Swapping side chains on a minibinder for acylphosphatase

The target is acylphosphatase from a Verrucomicrobiales bacterium: MTKRIHVYFSGHVQGIGFRYSVKQLSLEFEVTGWVKNLPDGRVEMVAEGVNSELEAFQSAIPDAGLRRFIHKTDSNWSQGTGEFKGFEIVR

The starting minibinder is: MSVFERLVEYLQREIQRMSSPELREKIERQIERVREYLAVQRAALAEEGEGGEAAMAAIEAAAAGRLYRRFLQLKAEHERQQ

Structure prediction before any mutation:
């Protein structure tokens, strides 16, 4: 079953290569979706995949060299749509 | 030899003893995904000098830990389906 997570990262998360790190980390997982900077200084991510892939992906993000920049993570689960083909950085 | 490469050698021996081609393929695919990720991280951090080396070591150690946990998870899931 394809699920979706919608995640907001707060902290010193822009201007440090955060989106690039998340995109590269996604290579380890069978996930699709996107990551982008928000005007309010947060990073927003949407990812789809099976539940175990999404859990592993989300848990791995701090350990990809990003932990010291993340002050808060807000996530919400929902049903996936299958609409994404890869995992991309969006503007 | 790095922790990651030692783990890969161990996993490759373990999958050769497995009777399920499907399980072996899943584990091999996961190894290659992690290898690809580490190769990209290494290339990116090579431009950052000494700080990049420490960061790369931490990234590699974390990826090895994730790979081992995924290996155990895949084995357990396969055994439950028997």
């Amino acid at each position: 079953m394809t699920k979706r997570i919608h995640v907001y990262f707060s902290g010193h998360v822009q201007g440090i290569g955060f989106r690039y790190s998340v995109k590269q980390l996604s290579l380890e997982f069978e996930v699709t979706g996107w990551v982008k900077n928000l005007p309010d200084g947060r990073v927003e991510m949407v990812a789809e995949g099976v539940n175990s892939e999404l859990e592993a992906f989300q848990s791995a993000i701090p350990d990809a060299g990003l932990r010291r920049f993340i002050h808060k993570t807000d996530s919400n689960w929902s049903q996936g749509t299958g609409e994404f083909k890869g995992f991309e950085i969006v503007r | 030899m790095s922790v990651f490469e030692r783990l890969v050698e161990y996993l490759q021996r373990e999958i050769q003893r497995m009777s399920s081609p499907e399980l072996r393929e899943k584990i091999e695919r996961q190894i290659e995904r992690v290898r690809e990720y580490l190769a990209v991280q290494r290339a990116a951090l090579a431009e950052e000098g000494e700080g990049g080396e420490a960061a790369m070591a931490a990234i590699e150690a974390a990826a090895a830990g994730r790979l081992y946990r995924r290996f155990l998870q895949l084995k357990a899931e396969h055994e439950r389906q028997q």

Every structure and verdict on binding here comes from prediction, and none from measurement.

1. Problem: How does the binder fare with R to P at position 29, in helix 2, and I to N at position 59, in helix 3? Solution: The mutant scores below the starting design, which remains the incumbent. R29 formed a salt bridge with target E30, while I59 had no regular partner. Proline removes the charge and tends to disrupt helices, a likely reason the complex becomes uncertain, though neither swap is tested alone.

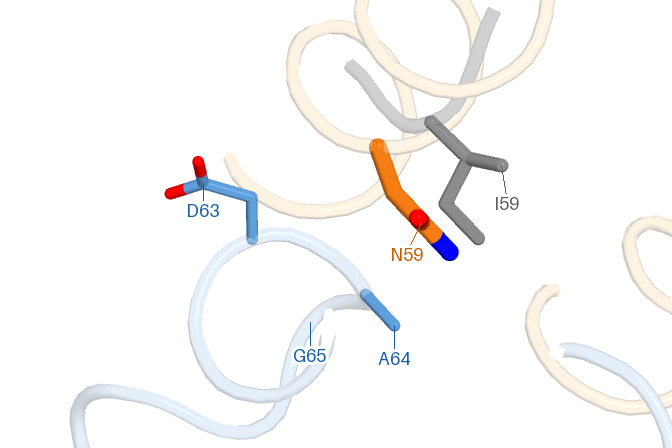
I to N at position 59 near target D63, A64 and G65, with the old side chain gray, the new one orange and target residues blue. The close-ups each come from a single predicted structure, whose polar contacts are dashed; the text counts only contacts that most of the models share.

2. Problem: What follows from E to Q at position 36 and Y to W at position 37, both in helix 2? Solution: The pair is predicted to weaken binding greatly. Binder E36 only grazed target L27, but Y37 lay against Q24, L25 and E28. The mutant cannot be placed reliably, perhaps because tryptophan is too bulky for that spot.

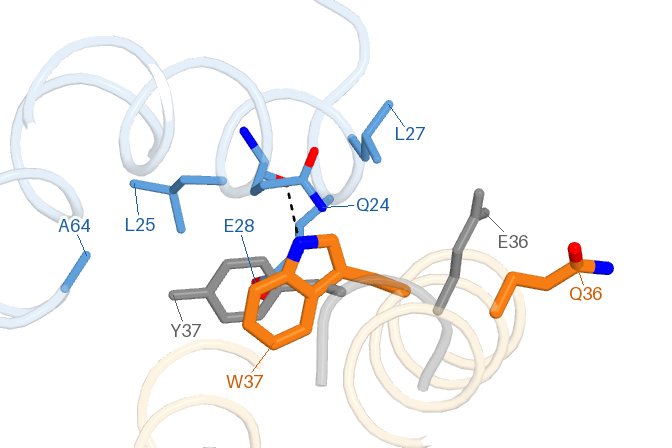
E to Q at position 36 and Y to W at position 37, with target Q24, L25, L27 and E28.

3. Problem: What does R to I at position 66, in helix 3, do? Solution: It is predicted to destabilize the complex severely. Binder R66 paired with target E28 and rested against A60. Isoleucine is shorter and uncharged, so losing the salt bridge probably explains why no clear binding mode emerges.

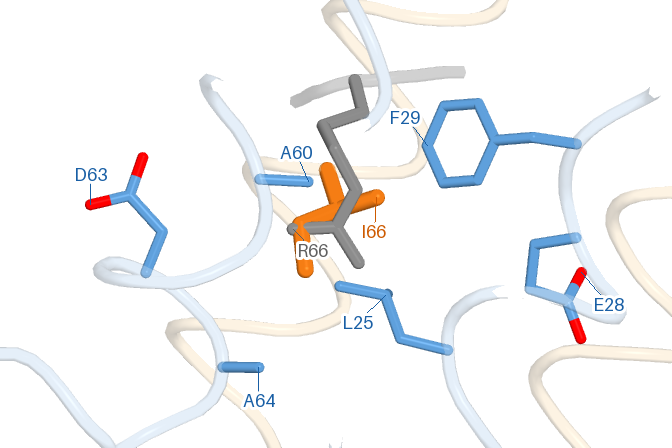
R to I at position 66, with target E28, A60 and their neighbors.

4. Problem: How about R to F at position 33, in helix 2? Solution: This mutant scores far below the incumbent. Binder R33 lay along target E28 and E30 and made a salt bridge with the latter. Phenylalanine offers bulk without charge, seemingly a poor match for two glutamates, and the docking becomes doubtful.

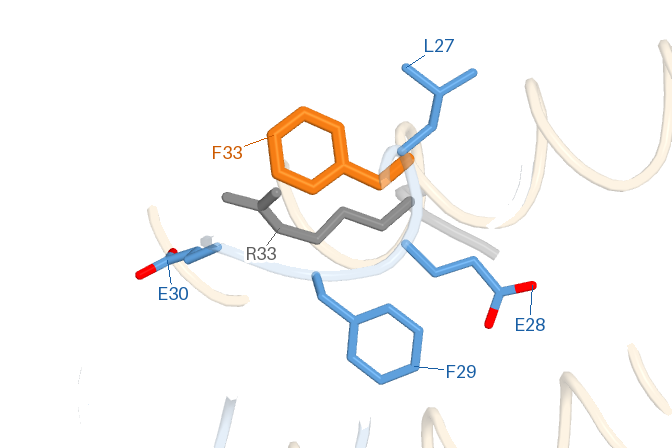
R to F at position 33, with target L27, E28, F29 and E30.

5. Problem: Suppose helix 3 takes R to F at position 70 and Q to F at position 73. What happens? Solution: Together they are predicted to be very harmful, leaving no dependable complex. Binder R70 bridged to target E53, while Q73 just brushed S52. The missing charge pair is the likelier cause, though either ring could contribute.

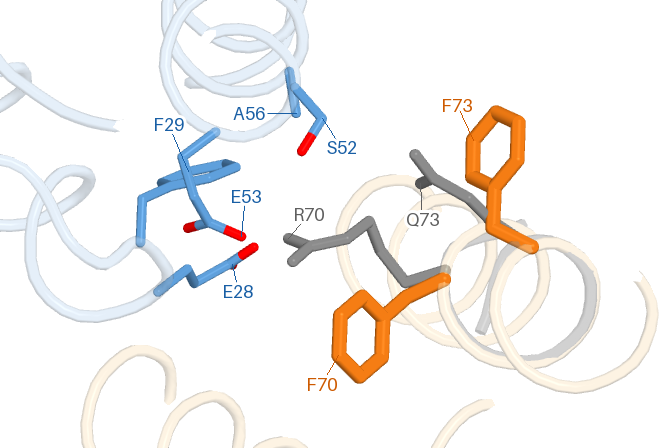
R to F at position 70 and Q to F at position 73, overlaid on the earlier pose near target S52 and E53.

6. Problem: What is the effect of R to V at position 29 and V to A at position 34, in helix 2? Solution: The swaps are predicted to weaken binding. Valine cannot keep R29's salt bridge with target E30, and alanine offers less surface where V34 met target E28. Either loss could account for the uncertain placement.

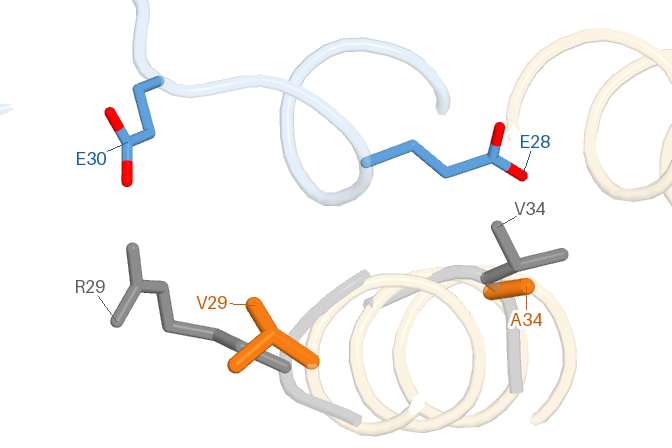
R to V at position 29 and V to A at position 34, with target E28 and E30.

7. Problem: Where does the binder stand after R to Q at position 66 and R to K at position 70? Solution: It scores far below the incumbent, with its position on the target unresolved. The arginines paired with target E28 and E53, respectively. Glutamine is polar but neutral, and lysine keeps the charge with fewer hydrogen-bond donors. The loss at 66 may suffice, so lysine at 70 remains an open question.

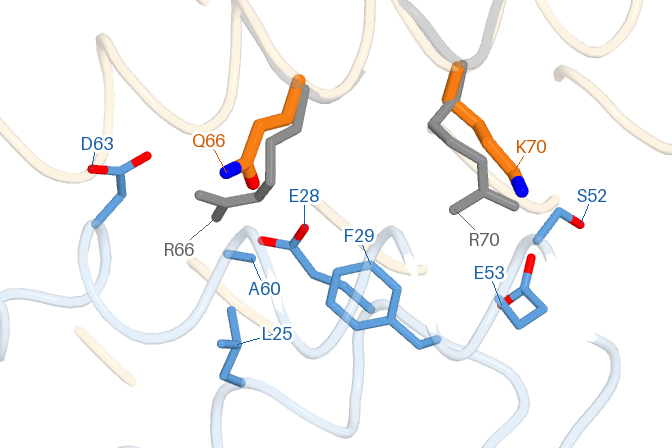
R to Q at position 66 and R to K at position 70, superimposed on the earlier pose beside target E28, E53 and A60.

8. Problem: What comes of V to I at position 40, in helix 2, with R to Y at position 70? Solution: The combination is predicted to destabilize the complex sharply. Binder V40 nestled against target Q24 and L27, and isoleucine adds just one carbon there. Tyrosine gives up the salt bridge to target E53, which seems the stronger reason that no convincing arrangement is found.

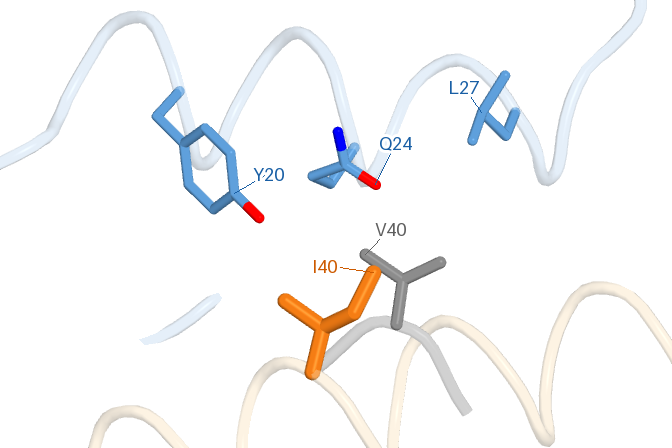
V to I at position 40, with target Y20, Q24 and L27.

9. Problem: How do R to Y at position 33 and R to N at position 66 play out? Solution: They are predicted to be very harmful, and the model settles on no trustworthy fit. The salt bridges to target E30 and E28 both lose their positive partner. Tyrosine and asparagine can form hydrogen bonds, but that apparently cannot replace arginine's charge and reach.

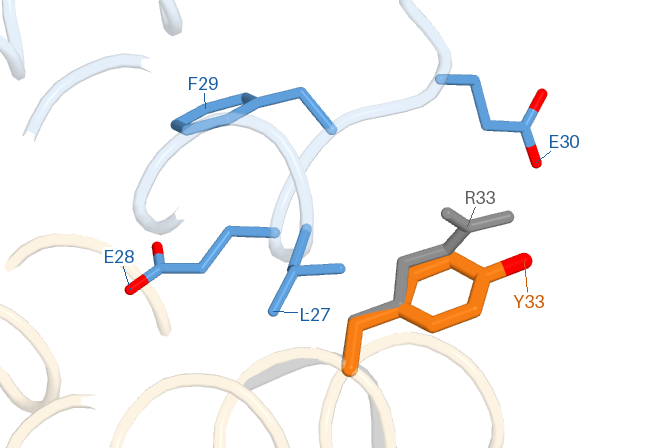
R to Y at position 33, overlaid on the earlier pose beside target E28, F29 and E30.

10. Problem: What does Q to M at position 41, in helix 2, do? Solution: It is predicted to strengthen binding greatly, and the mutant becomes the incumbent. Binder Q41 hardly reached target Q24, whereas methionine lies against it. Elsewhere, binder I59 now meets target A64 and G65, and binder A62 meets D63. A flexible, nonpolar side chain seems to seat the binder more closely while leaving its salt bridges intact.

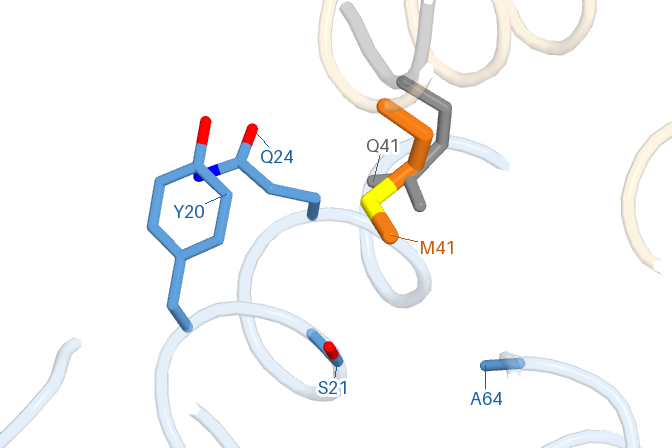
Q to M at position 41, with target Y20, S21 and Q24.

11. Problem: With M41 in place, what about Y to D at position 37? Solution: The mutant scores far below the incumbent and cannot be docked with any certainty. Aspartate removes the ring that covered target Q24, L25 and E28, and may repel E28. With the earlier tryptophan mutant, this suggests that tyrosine's size and shape suit the site.

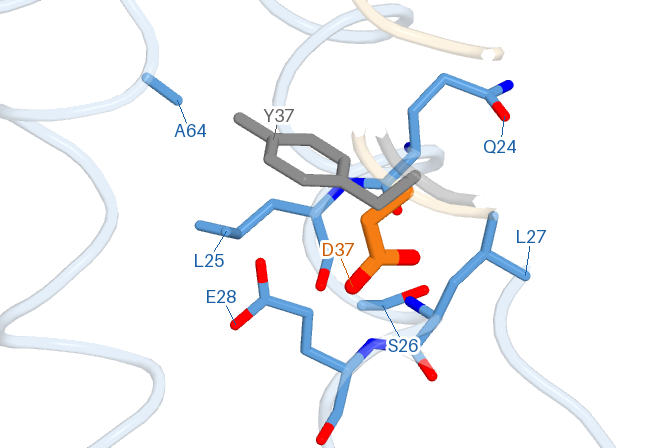
Y to D at position 37, superimposed on the earlier pose near target Q24, L25 and E28.

12. Problem: What results from A to I at position 44, in helix 2, and R to Y at position 66? Solution: The pair is predicted to weaken binding drastically, leaving the complex ill defined. Binder A44 sat against target Y20, where isoleucine might be crowded. However, tyrosine forfeits the salt bridge to target E28, and that alone could explain the result.

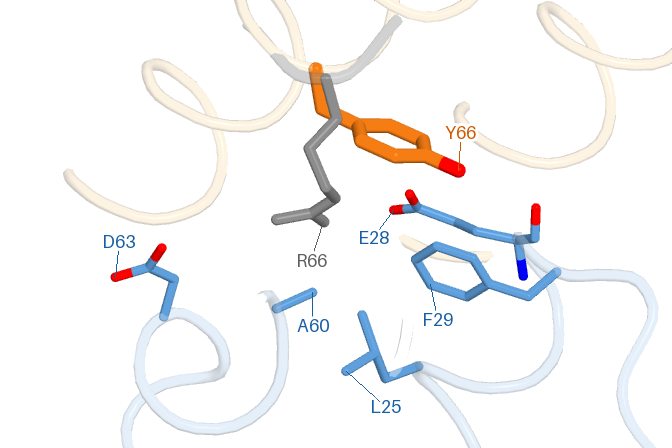
R to Y at position 66, overlaid on the earlier pose with target E28, F29 and A60.

13. Problem: How does the binder respond to K to R at position 26, in helix 2, and Q to R at position 81, in helix 3? Solution: The swaps are predicted to stabilize the complex greatly, and both pass into the new incumbent. K26 had no lasting contact, but R26 forms a salt bridge with target E53. Position 81 has no consistent partner before or after. Binder R33 now touches target F29 and hydrogen-bonds to the backbone of L27 and F29, while the recent contacts of binder I59 and A62 disappear. R26 is the more plausible contributor, although it is not tested alone.

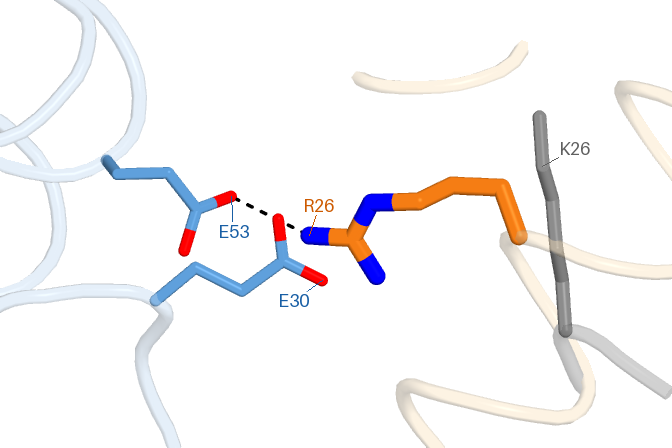
K to R at position 26, with target E30 and E53.

14. Problem: What happens with R to A at position 29? Solution: The swap is predicted to be very harmful. Alanine loses the salt bridge to target E30 and finds no replacement. Binder R26 also lets go of target E53, and R33 loses both backbone hydrogen bonds. R29 therefore seems to steady its neighbors, consistent with the proline and valine mutants.

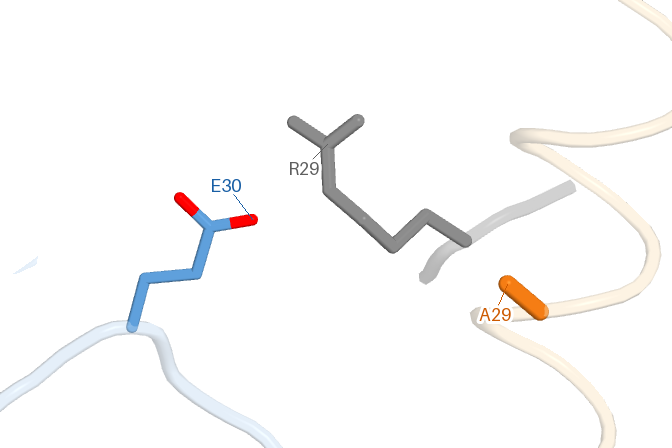
R to A at position 29, with target E30.

15. Problem: What about Q to R at position 30, in helix 2, with I to L at position 59? Solution: This mutant scores above the incumbent and replaces it. Binder Q30 hydrogen-bonded to the backbone of target E28, whereas R30 forms a salt bridge with E53. L59 touches target A64, which I59 no longer did. In exchange, R26 loses its bridge to E53, R33 its bridge to E30, and Y37 its contact with E28. The new contacts apparently outweigh these losses, but the credit cannot be divided between the swaps.

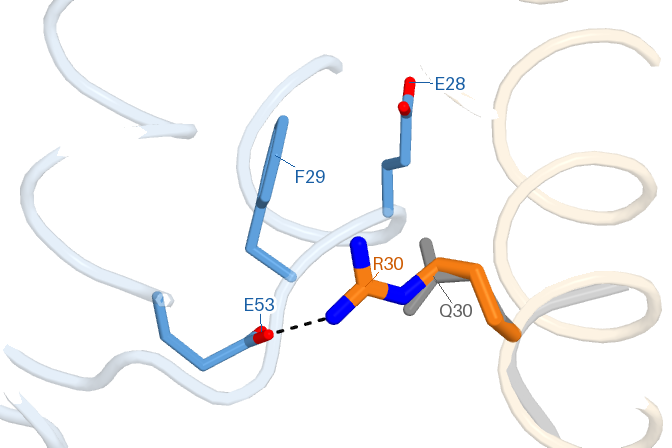
Q to R at position 30, with target E28, F29 and E53.

16. Problem: What do R to E at position 30 and R to A at position 70 do? Solution: They are predicted to destabilize the complex severely, and the incumbent stays. Both arginines paired with target E53. Alanine cannot do so and glutamate probably repels it, which may be why no credible binding mode remains.

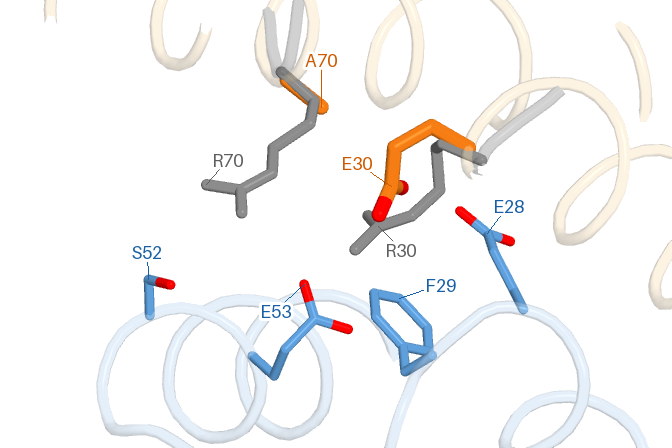
R to E at position 30 and R to A at position 70, superimposed on the earlier pose near target F29 and E53.

The best design is mutant 15, which carries R26, R30, M41, L59 and R81, scores far above the start and has a confidently predicted interface: MSVFERLVEYLQREIQRMSSPELRERIERRIERVREYLAVMRAALAEEGEGGEAAMAALEAAAAGRLYRRFLQLKAEHERRQ

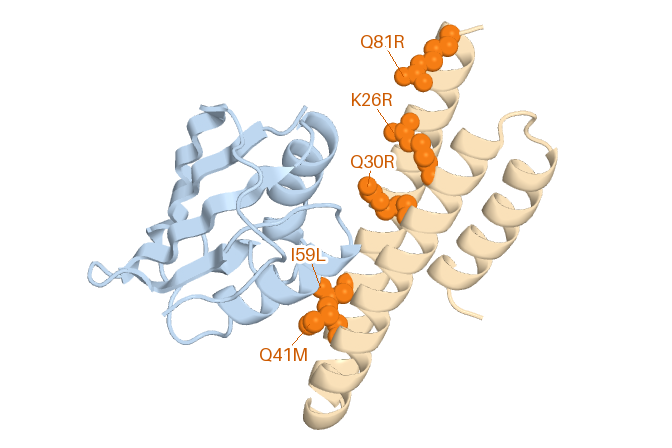
The final complex, with the target pale blue, the binder pale orange and side chains that differ from the start as orange spheres.

The predictions favor arginines facing this target's glutamates: binder R29 with E30, R66 with E28, and R30 and R70 with E53. Binder R33 lies along target E28 to E30 and hydrogen-bonds to the backbone of L27 and F29. Single swaps support keeping R29, R33 and R66, while the evidence for R30 and R70 comes from paired swaps.

Beside this charged patch, the predictions favor close, mostly nonpolar contact. Binder Y37 covers target Q24 and L25, V40 meets Q24 and L27, and M41, the only gain traced to a single swap, meets Y20 and Q24. Binder V34, E36, A44 and L59 complete the surface against target E28, L27, Y20 and A64, respectively.

The changes to avoid, by these predictions, are trading the bridging arginines for neutral side chains, whether aromatic, aliphatic or polar, giving up the tyrosine at 37, and placing new acidic residues opposite the target's glutamates.